# Mutations in a minibinder directed at integration host factor subunit beta

The target was the beta subunit of integration host factor, a bacterial DNA-bending protein. The site combined hydrophobic surfaces from its helices and strands, bordered by charged side chains and exposed backbone.

Target sequence: MTKADIVDQIAERTGLTKKDVAETVDSFLNAVARALANGHHIEIRGFGTFRVKDRKSRIARNPRTGEAVPVPPRKVPVFKVSKELKDMVAQG

The starting design was a 63-residue, three-helix minibinder: DNPDDEENIRAFFRLLRHFSPREALETLARALSIGIEELEEKGEYEIAEAIKEIRRQVLEALQ

Folding the sequences together gives this model.
């Protein structure tokens, strides 16, 4: 399925022009990429939440010296689908 | 830090409200796949991998 196919489907369902739909799809994809790169948290009511989770740093110890050795945090992208949407999908 | 990004994301989800819940998630996954392809063509592999993880979570909700 191509971008044109997705744009056609949305335009048909919404009544918007293909041009307006294509611009909205492109702007969405760019915005998601930027939000994840910047670690932003965006909640979409009724659908879910885009966010970046920090995997916590932890401390290991050097058994020879007793020195604390930090393990650095990592960022993990997450989209948490809302319970409402999951429930509606399960009904159908 | 870009308020246009939040609005651009919400604008897309407003289009998805015209679909059934399942179709909305399927359409979202397809759009994410297009974004992944475009990012990989530009050599933006780290961000593409992040979006793949999000797509995986969307597909998981469809199961």
């Amino acid at each position: 399925m191509t971008k044109a196919d997705i744009v056609d489907q949305i335009a048909e369902r919404t009544g918007l022009t293909k041009k307006d739909v294509a611009e909205t799809v492109d702007s969405f994809l760019n915005a998601v990429a930027r939000a994840l790169a910047n670690g932003h948290h965006i909640e979409i009511r009724g659908f879910g939440t885009f966010r970046v989770k920090d995997r916590k740093s932890r401390i290991a110890r050097n058994p020879r010296t007793g020195e604390a050795v930090p393990v650095p945090p990592r960022k993990v992208p997450v989209f948490k689908v809302s319970k409402e949407l999951k429930d509606m999908v399960a009904q159908g | 830090d870009n308020p246009d990004d939040e609005e651009n994301i919400r604008a897309f989800f407003r289009l998805l409200r015209h679909f059934s819940p399942r179709e909305a998630l399927e359409t979202l996954a397809r759009a994410l796949s297009i974004g992944i392809e475009e990012l990989e063509e530009k050599g933006e592999y780290e961000i593409a991998e992040a979006i793949k993880e999000i797509r995986r979570q969307v597909l998981e909700a469809l199961q």

All structures and binding effects reported here were computed, and none was measured. In each round, a script mutated the baseline, meaning the best binder design up to that point.

## Round 1: H18R/E38D

Binder His18, in helix 1, lay against target Thr14. Binder Glu38, in helix 2, formed a salt bridge with target Lys3 but sat near the like charge of target Asp26. Modeling suggested that, upon H18R/E38D, the binder retained its affinity, and the baseline was unchanged. Arg18 kept the Thr14 contact, while Asp38 had no stable partner. Losing an attraction and a repulsion together may have balanced out.

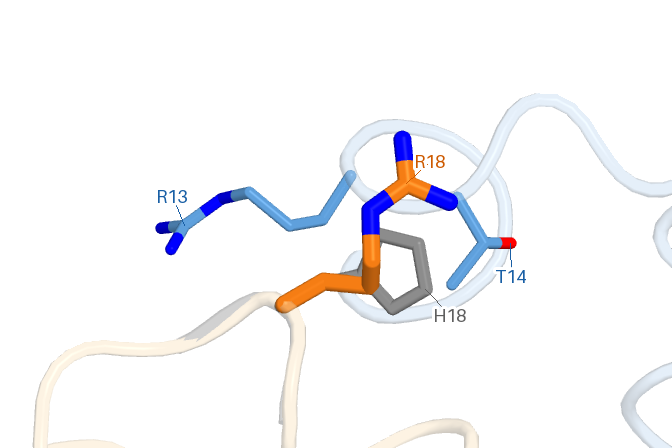
H18R beside target Arg13 and Thr14, with the old side chain in gray, the new one in orange and target residues in blue. Throughout, dashed lines are the polar contacts of just the one model drawn; the description keeps to bonds found in a majority of the models.

## Round 2: E37R/Q57S

Binder Glu37, in helix 2, made no lasting contact, and Gln57, in helix 3, rested on target Val78. In the modeled complex, E37R/Q57S was an affinity-enhancing change, and it became the baseline. Arg37 hydrogen-bonded to the backbone of target Met1. Ser57 only grazed target Phe79 and Val81, and binder Ile54 lost contact with Phe79. Either the new hydrogen bond or a smaller side chain beside the strand could have helped.

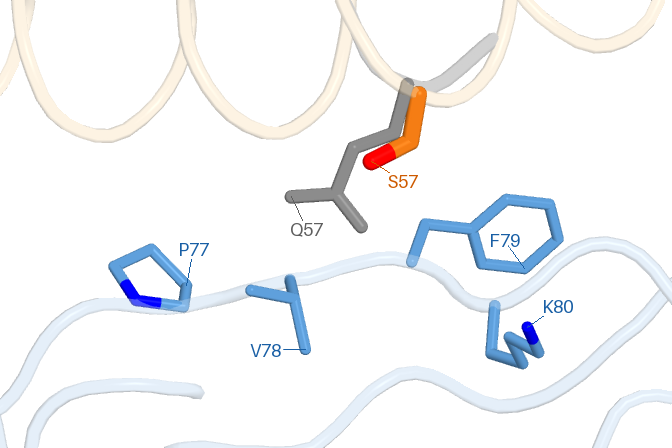
Q57S beside target Pro77, Val78, Phe79 and Lys80.

## Round 3: R17A/I34V

Binder Arg17, in helix 1, hydrogen-bonded to the backbone of target Arg45 and touched target Phe47, while binder Ile34, in helix 2, met target Lys3 and Ile6. The binder bearing R17A/I34V was predicted to perform like the baseline and was not kept. Val34 held both contacts, but Ala17 scarcely reached Phe47, and the hydrogen bonds from binder positions 17 and 37 disappeared. Neither bond therefore appeared essential.

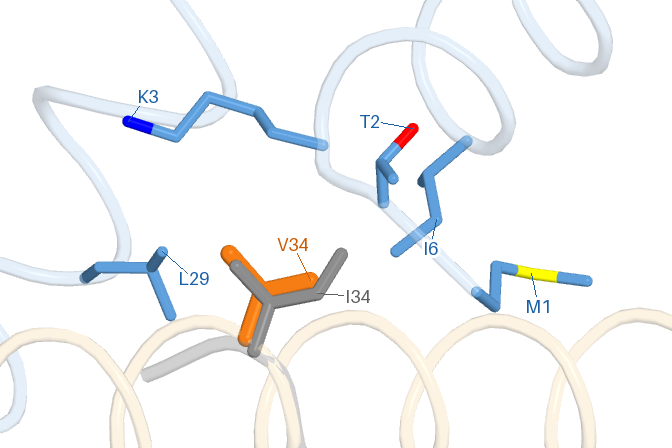
I34V near target Lys3, Ile6 and Leu29.

## Round 4: N8Q/I34V/A50Q/I54V

Binder Asn8 touched target Ser27, and binder Ile34 touched target Lys3 and Ile6. In binder helix 3, Ala50 met target Pro77, and Ile54 sat among target Leu36, Phe50, Pro77 and Val78. With N8Q/I34V/A50Q/I54V, predicted binding improved, and all four mutations were carried forward.

The longer Gln8 added a contact with target Ala31 and a hydrogen bond to target Arg34. Val34 kept only Lys3, while Gln50 and Val54 kept their predecessors' partners. Binder Ser57 now touched target Val78 and hydrogen-bonded to the backbone of target Phe79. The smaller Val54 may have let helix 3 settle against this strand, although no mutation was isolated.

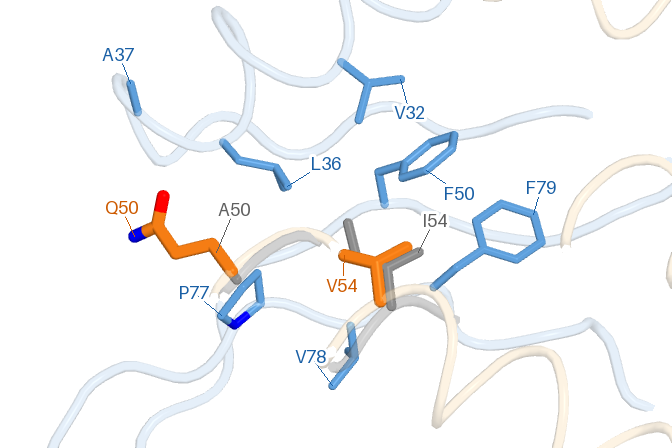
I54V and A50Q among target Leu36, Phe50, Pro77 and Val78.

## Round 5: F13I/R22A

Binder Phe13, in helix 1, nestled among target Ile44, Phe47, Phe50 and Phe79, while binder Arg22, in helix 2, skimmed target Val89. F13I/R22A pushed predicted binding downward and was discarded. Ala22 remained peripheral, but Ile13 reached only Ile44 and Phe47, and binder Leu16 and Arg17 parted from Phe47. Isoleucine, although hydrophobic, probably could not fill this aromatic pocket as the ring had.

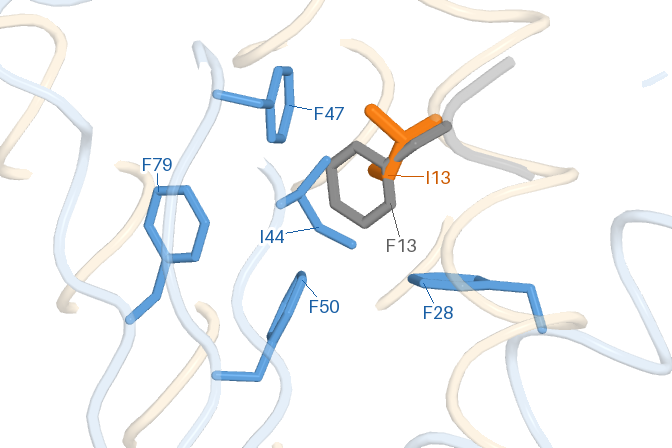
F13I among target Ile44, Phe47, Phe50 and Phe79.

## Round 6: N2L/E53I

Binder Asn2, in the N-terminal loop, brushed target His40, and binder Glu53, in helix 3, lay across target Val76 and Pro77. Computed affinity following N2L/E53I turned out lower, so the baseline stood. Leu2 packed against His40, but Ile53 kept only Pro77. Binder Val54 and Ser57 lost target Val78, and Ser57 also lost its hydrogen bond. A looser fit along the strand plausibly outweighed the gain at the terminus.

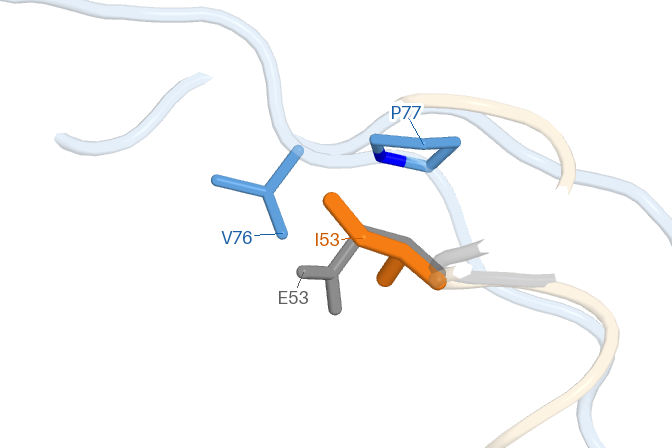
E53I beside target Val76 and Pro77.

## Round 7: A31E/V34I

In binder helix 2, Ala31 lightly touched target Ile6 and Leu29, and Val34 rested on target Lys3. Modeling suggested that, upon A31E/V34I, the binder lost much of its affinity, and the pair was rejected. Glu31 formed a salt bridge with Lys3 and met target Phe28, while Ile34 added target Thr2 and Ile6. However, binder Leu15, Thr27 and Leu32 lost target Thr14, Ile10 and Phe28, respectively. Because earlier baselines had accommodated Ile34, the likelier cause was a larger, charged residue 31 in hydrophobic surroundings.

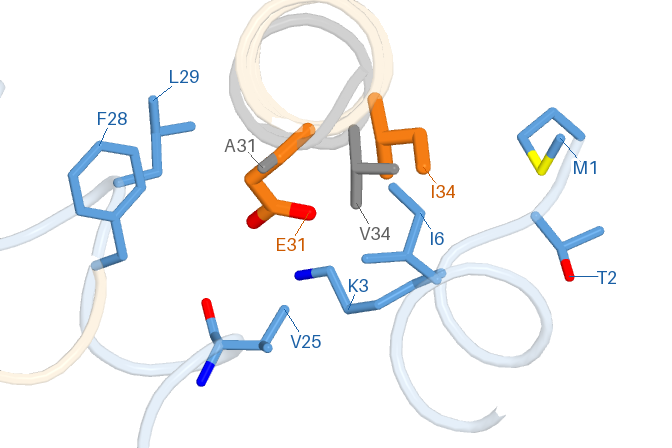
V34I and A31E near target Lys3, Ile6, Phe28 and Leu29.

## Round 8: D5Q/F13E

In binder helix 1, Asp5 touched target Ala31 and formed a salt bridge with target Arg34, and Phe13 filled the aromatic pocket. In the modeled complex, D5Q/F13E was a strongly affinity-reducing change and was not adopted. Gln5 kept only Ala31, and binder Gln8 lost its hydrogen bond to Arg34. Glu13 touched target Ile44 and bonded to the backbone of target Arg45, abandoning the pocket's phenylalanines. Both the vacated pocket and the broken salt bridge probably contributed.

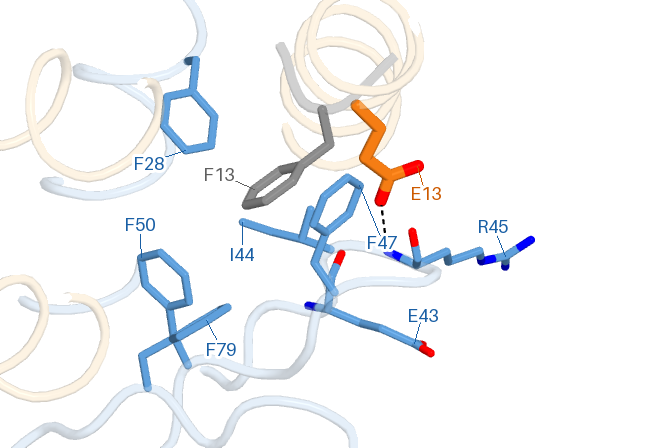
F13E among target Ile44, Arg45, Phe47, Phe50 and Phe79.

## Round 9: R30S/I47S

Binder Arg30, in helix 2, lay against target Met1 and Ile6, and binder Ile47, in helix 3, against target Ala33. The binder bearing R30S/I47S was predicted to outperform the baseline and replaced it. Ser30 kept only Ile6, and Ser47 had no persistent partner. However, binder Gln50 now touched target Leu36 and hydrogen-bonded to its backbone, and binder Ile51 reached target Val32. Trimming one or both side chains may have allowed helix 3 to sit closer.

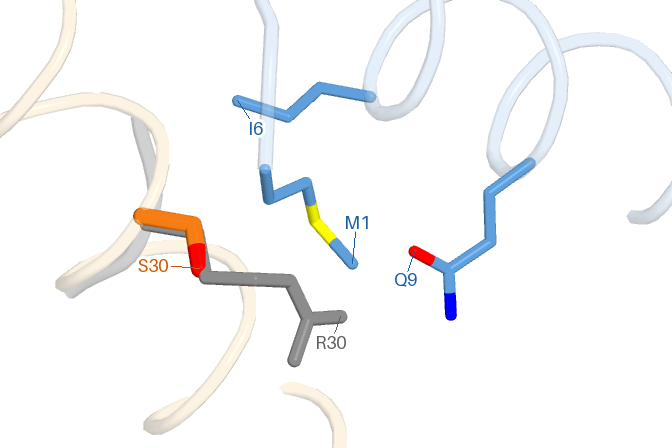
R30S beside target Met1, Ile6 and Gln9.

## Round 10: V54W/V58I

In binder helix 3, Val54 contacted target Leu36, Phe50, Pro77 and Val78, and Val58 contacted target Phe79. With V54W/V58I, predicted binding suffered severely, and the baseline was retained. Ile58 stayed on Phe79, while Trp54 exchanged Leu36 and Val78 for target Val32 and Phe79. Binder Leu25 and Leu28 lost target Val81 and Phe79, respectively, and binder Gln50 lost its hydrogen bond. The bulky indole probably acted as a wedge.

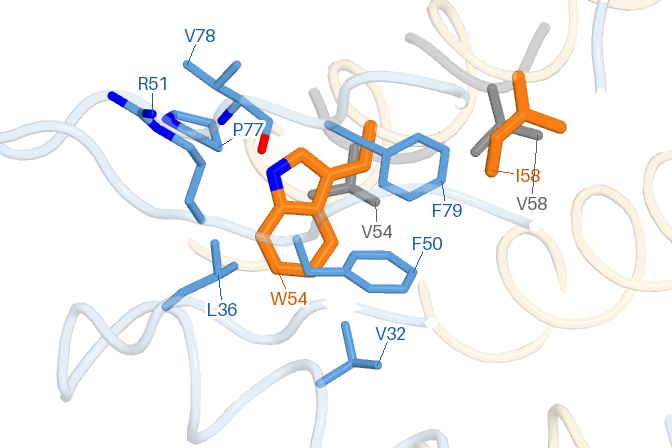
V54W and V58I among target Val32, Phe50, Pro77 and Phe79.

## Round 11: D5E/F12L/R22F/L32E

Binder Asp5 paired with target Arg34, and binder Arg22 grazed target Val89. Binder Phe12 and Leu32, from helices 1 and 2, converged on target Phe28, with Phe12 also touching target Val25. D5E/F12L/R22F/L32E pushed predicted binding sharply downward and was discarded. The binder could not be placed reliably, so no contacts were available to explain the result. A charge at position 32 and the loss of the ring at position 12 were both plausible causes.

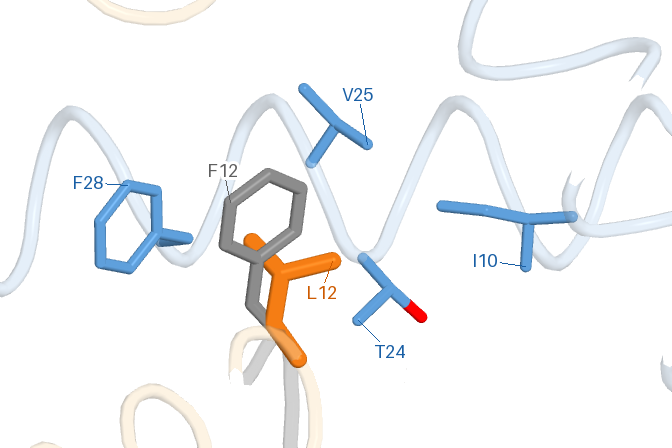
F12L with target Ile10, Thr24, Val25 and Phe28.

## Round 12: S20P/E38R/V54I/S57Q

Binder Ser20, in a loop, had no regular partner, and binder Glu38 paired with target Lys3. Binder Val54 and Ser57 lay along the strand around target Val78. Computed affinity following S20P/E38R/V54I/S57Q turned out lower, and the set was dropped.

Pro20 brushed target Arg13, and Arg38 formed a salt bridge with target Asp26. Ile54 added target Phe79, and Gln57 bonded to the backbone of target Pro77 and Phe79. Meanwhile, binder Phe13 lost Phe79 and binder Leu25 lost target Val81. The larger residues on helix 3 may have gained local contacts at the expense of packing elsewhere.

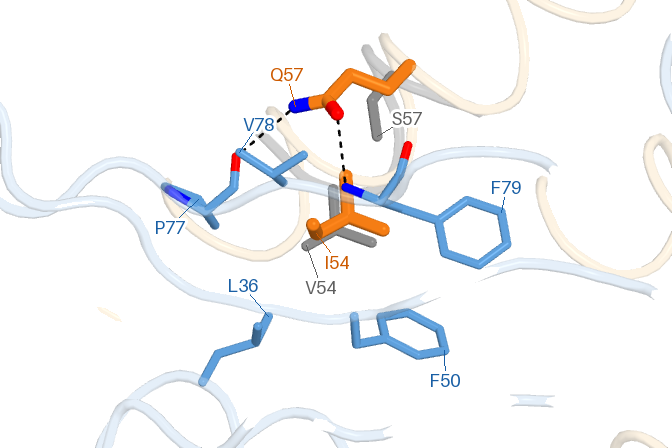
V54I and S57Q beside target Leu36, Phe50, Pro77, Val78 and Phe79.

## Round 13: A11T/E53Y

Binder Ala11, in helix 1, skimmed target Thr24. Binder Glu53 covered target Val76 and Pro77 and formed a salt bridge with target Arg74. Modeling suggested that, upon A11T/E53Y, the binder retained its affinity, leaving the baseline in place. Thr11 remained marginal. Tyr53 gave up the salt bridge but still covered Val76 and Pro77, which suggested that this packing, incomplete with isoleucine, mattered more than the charge.

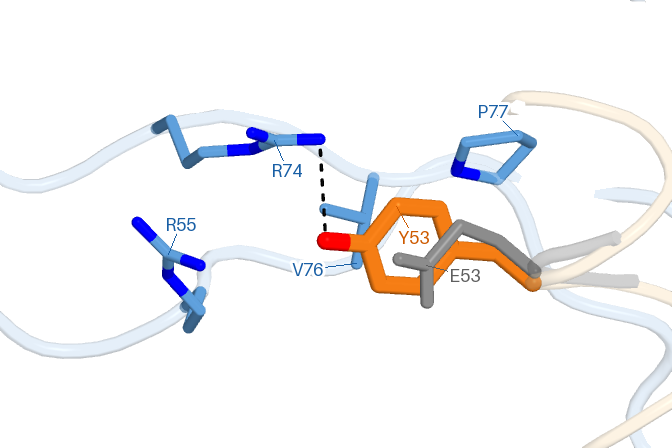
E53Y near target Arg74, Val76 and Pro77.

## Round 14: D1Y/L28W

Binder Asp1 just reached target His40, and binder Leu28, in helix 2, sat against target Phe28 and Phe79. In the modeled complex, D1Y/L28W was a strongly affinity-reducing change and was rejected. Tyr1 packed against His40 and hydrogen-bonded to it through its own backbone, and Trp28 added target Phe50. However, binder Pro21 and Leu25 lost target Leu85 and Val81, respectively, and binder Gln50 lost its hydrogen bond. Tryptophan had probably overfilled the core again.

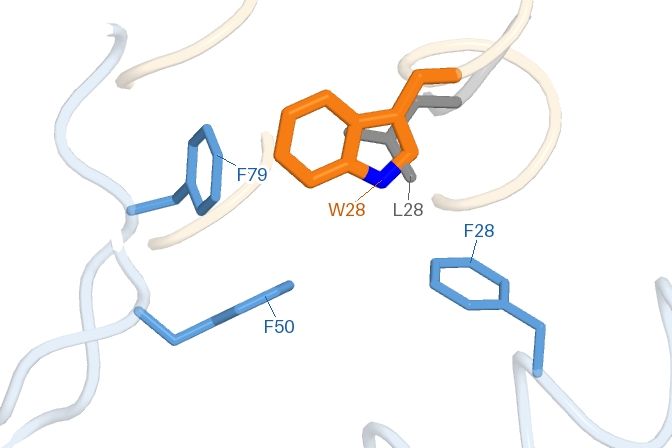
L28W among target Phe28, Phe50 and Phe79.

## Round 15: F12V/F13H/L16M/S57E

Binder Phe12, Phe13 and Leu16 formed a hydrophobic face of helix 1, whose partners included target Phe28, Phe47 and Phe50. Binder Ser57 bonded to the backbone of target Phe79. The binder bearing F12V/F13H/L16M/S57E was predicted to underperform the baseline by a wide margin and was not kept. No dependable binding geometry emerged. Replacing both phenylalanines with smaller or more polar residues was a likely cause, but contacts could not confirm it.

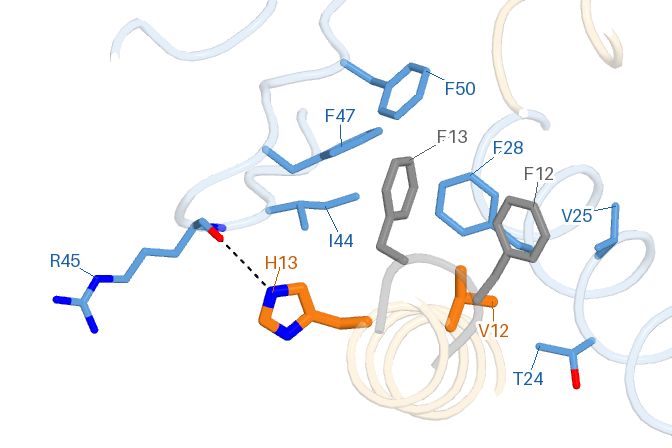
F13H and F12V with target Val25, Phe28, Ile44, Phe47 and Phe50.

## Round 16: F12L/E23L

Binder Phe12 rested on target Val25 and Phe28, and binder Glu23, in helix 2, formed a salt bridge with target Arg13. With F12L/E23L, predicted binding suffered greatly, and the baseline stood. Leu12 touched target Thr24 instead, and Leu23 met Arg13 without pairing with its charge. Binder Asp5 moved from target Ala31 and Arg34 to target Ser27, suggesting that helix 1 had slipped. The costs of losing the ring and the charge could not be separated.

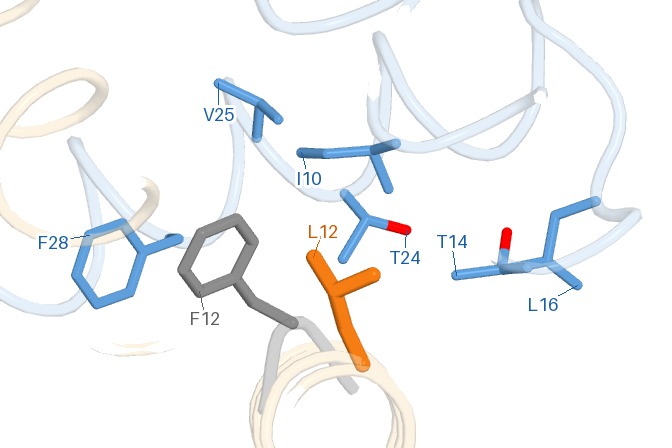
F12L beside target Thr24, Val25 and Phe28.

## Round 17: F19L/L32I

Binder Phe19, in the loop after helix 1, covered target Gln9, Ile10 and Arg13, and binder Leu32 touched target Phe28. F19L/L32I pushed predicted binding steeply downward and was discarded. Leu19 kept only Arg13, and Ile32 left Phe28, merely grazing target Leu29. Binder Leu15, Pro21 and Thr27 also lost packing. Both replacements were hydrophobic, so shape and reach apparently mattered at one or both sites.

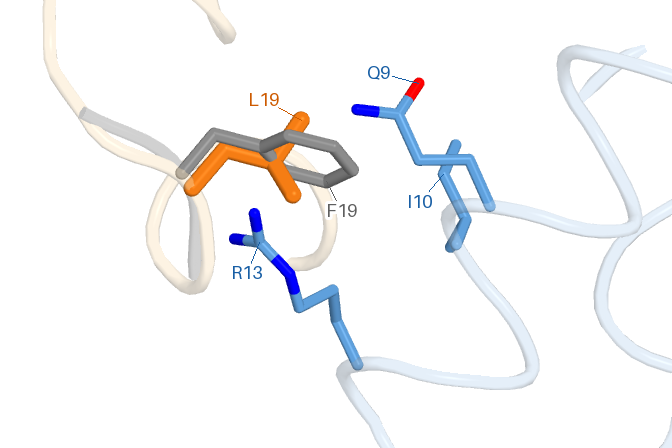
F19L beside target Gln9, Ile10 and Arg13.

## Round 18: Q8N/I51V

Binder Gln8 touched target Ser27 and Ala31 and hydrogen-bonded to target Arg34, while binder Ile51 met target Val32. Computed affinity following Q8N/I51V turned out essentially unchanged, and the pair was not adopted. Asn8 kept only Ser27, and Val51 made glancing contact with target Leu36. The lost interactions seemed dispensable, which argued against N8Q as the main source of the gain in round 4.

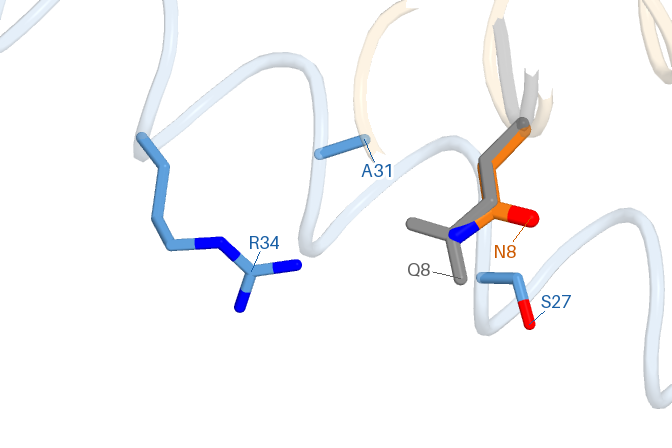
Q8N beside target Ser27, Ala31 and Arg34.

## Round 19: I51V/S57T

Binder Ile51 lay against target Val32, and binder Ser57 touched target Val78 and bonded to the backbone of target Phe79. Modeling suggested that, upon I51V/S57T, the binder retained its affinity, so the baseline stayed. Val51 again only brushed target Leu36. Thr57 reproduced the serine's interactions, presumably because it offered a hydroxyl at the same short reach.

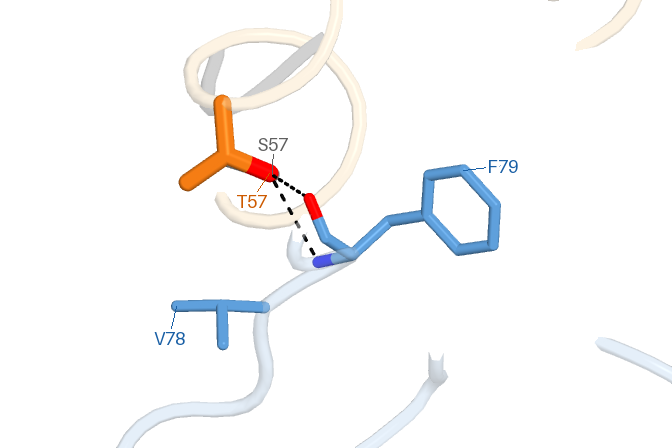
S57T beside target Val78 and Phe79.

## Combined mutations: N8Q/R30S/I34V/E37R/I47S/A50Q/I54V/Q57S

The best design carried the mutations from rounds 2, 4 and 9. It was predicted to bind far better than the starting design, and its interface was modeled with confidence.

Final sequence: DNPDDEEQIRAFFRLLRHFSPREALETLASALSVGIRELEEKGEYESAEQIKEVRRSVLEALQ

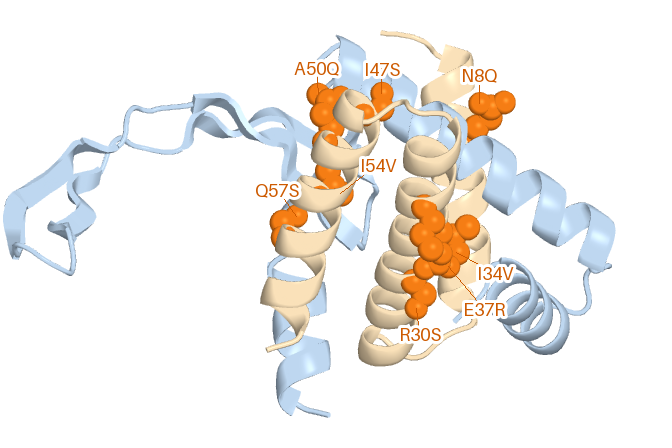
The whole final complex, with the target in pale blue, the binder in pale orange and side chains that differ from the start as orange spheres.

## What the predictions favored

The predictions favored a closely fitted hydrophobic core. Binder Phe13 filled the pocket of target Ile44, Phe47, Phe50 and Phe79, binder Phe12, Leu28 and Leu32 surrounded target Phe28, and binder Phe19 covered target Ile10. At the rim, binder Asp5 and Glu23 paired with target Arg34 and Arg13. Every variant that altered these binder positions fared worse, although each carried more than one mutation.

Along the target strand from Val76 to Phe79, the preferred binder residues were a compact valine at 54, serine or threonine at 57, and a side chain at 53 able to span target Val76 and Pro77. Serines at binder positions 30 and 47 were favored as a pair, while positions 8, 11, 17, 18, 34, 38 and 51 tolerated at least one substitution.

The predictions argued against charges at binder positions 13, 31 and 32, tryptophan at 28 or 54, and smaller replacements for the phenylalanines at 12, 13 and 19. They favored keeping the whole interface seated over adding local contacts that displaced packing elsewhere.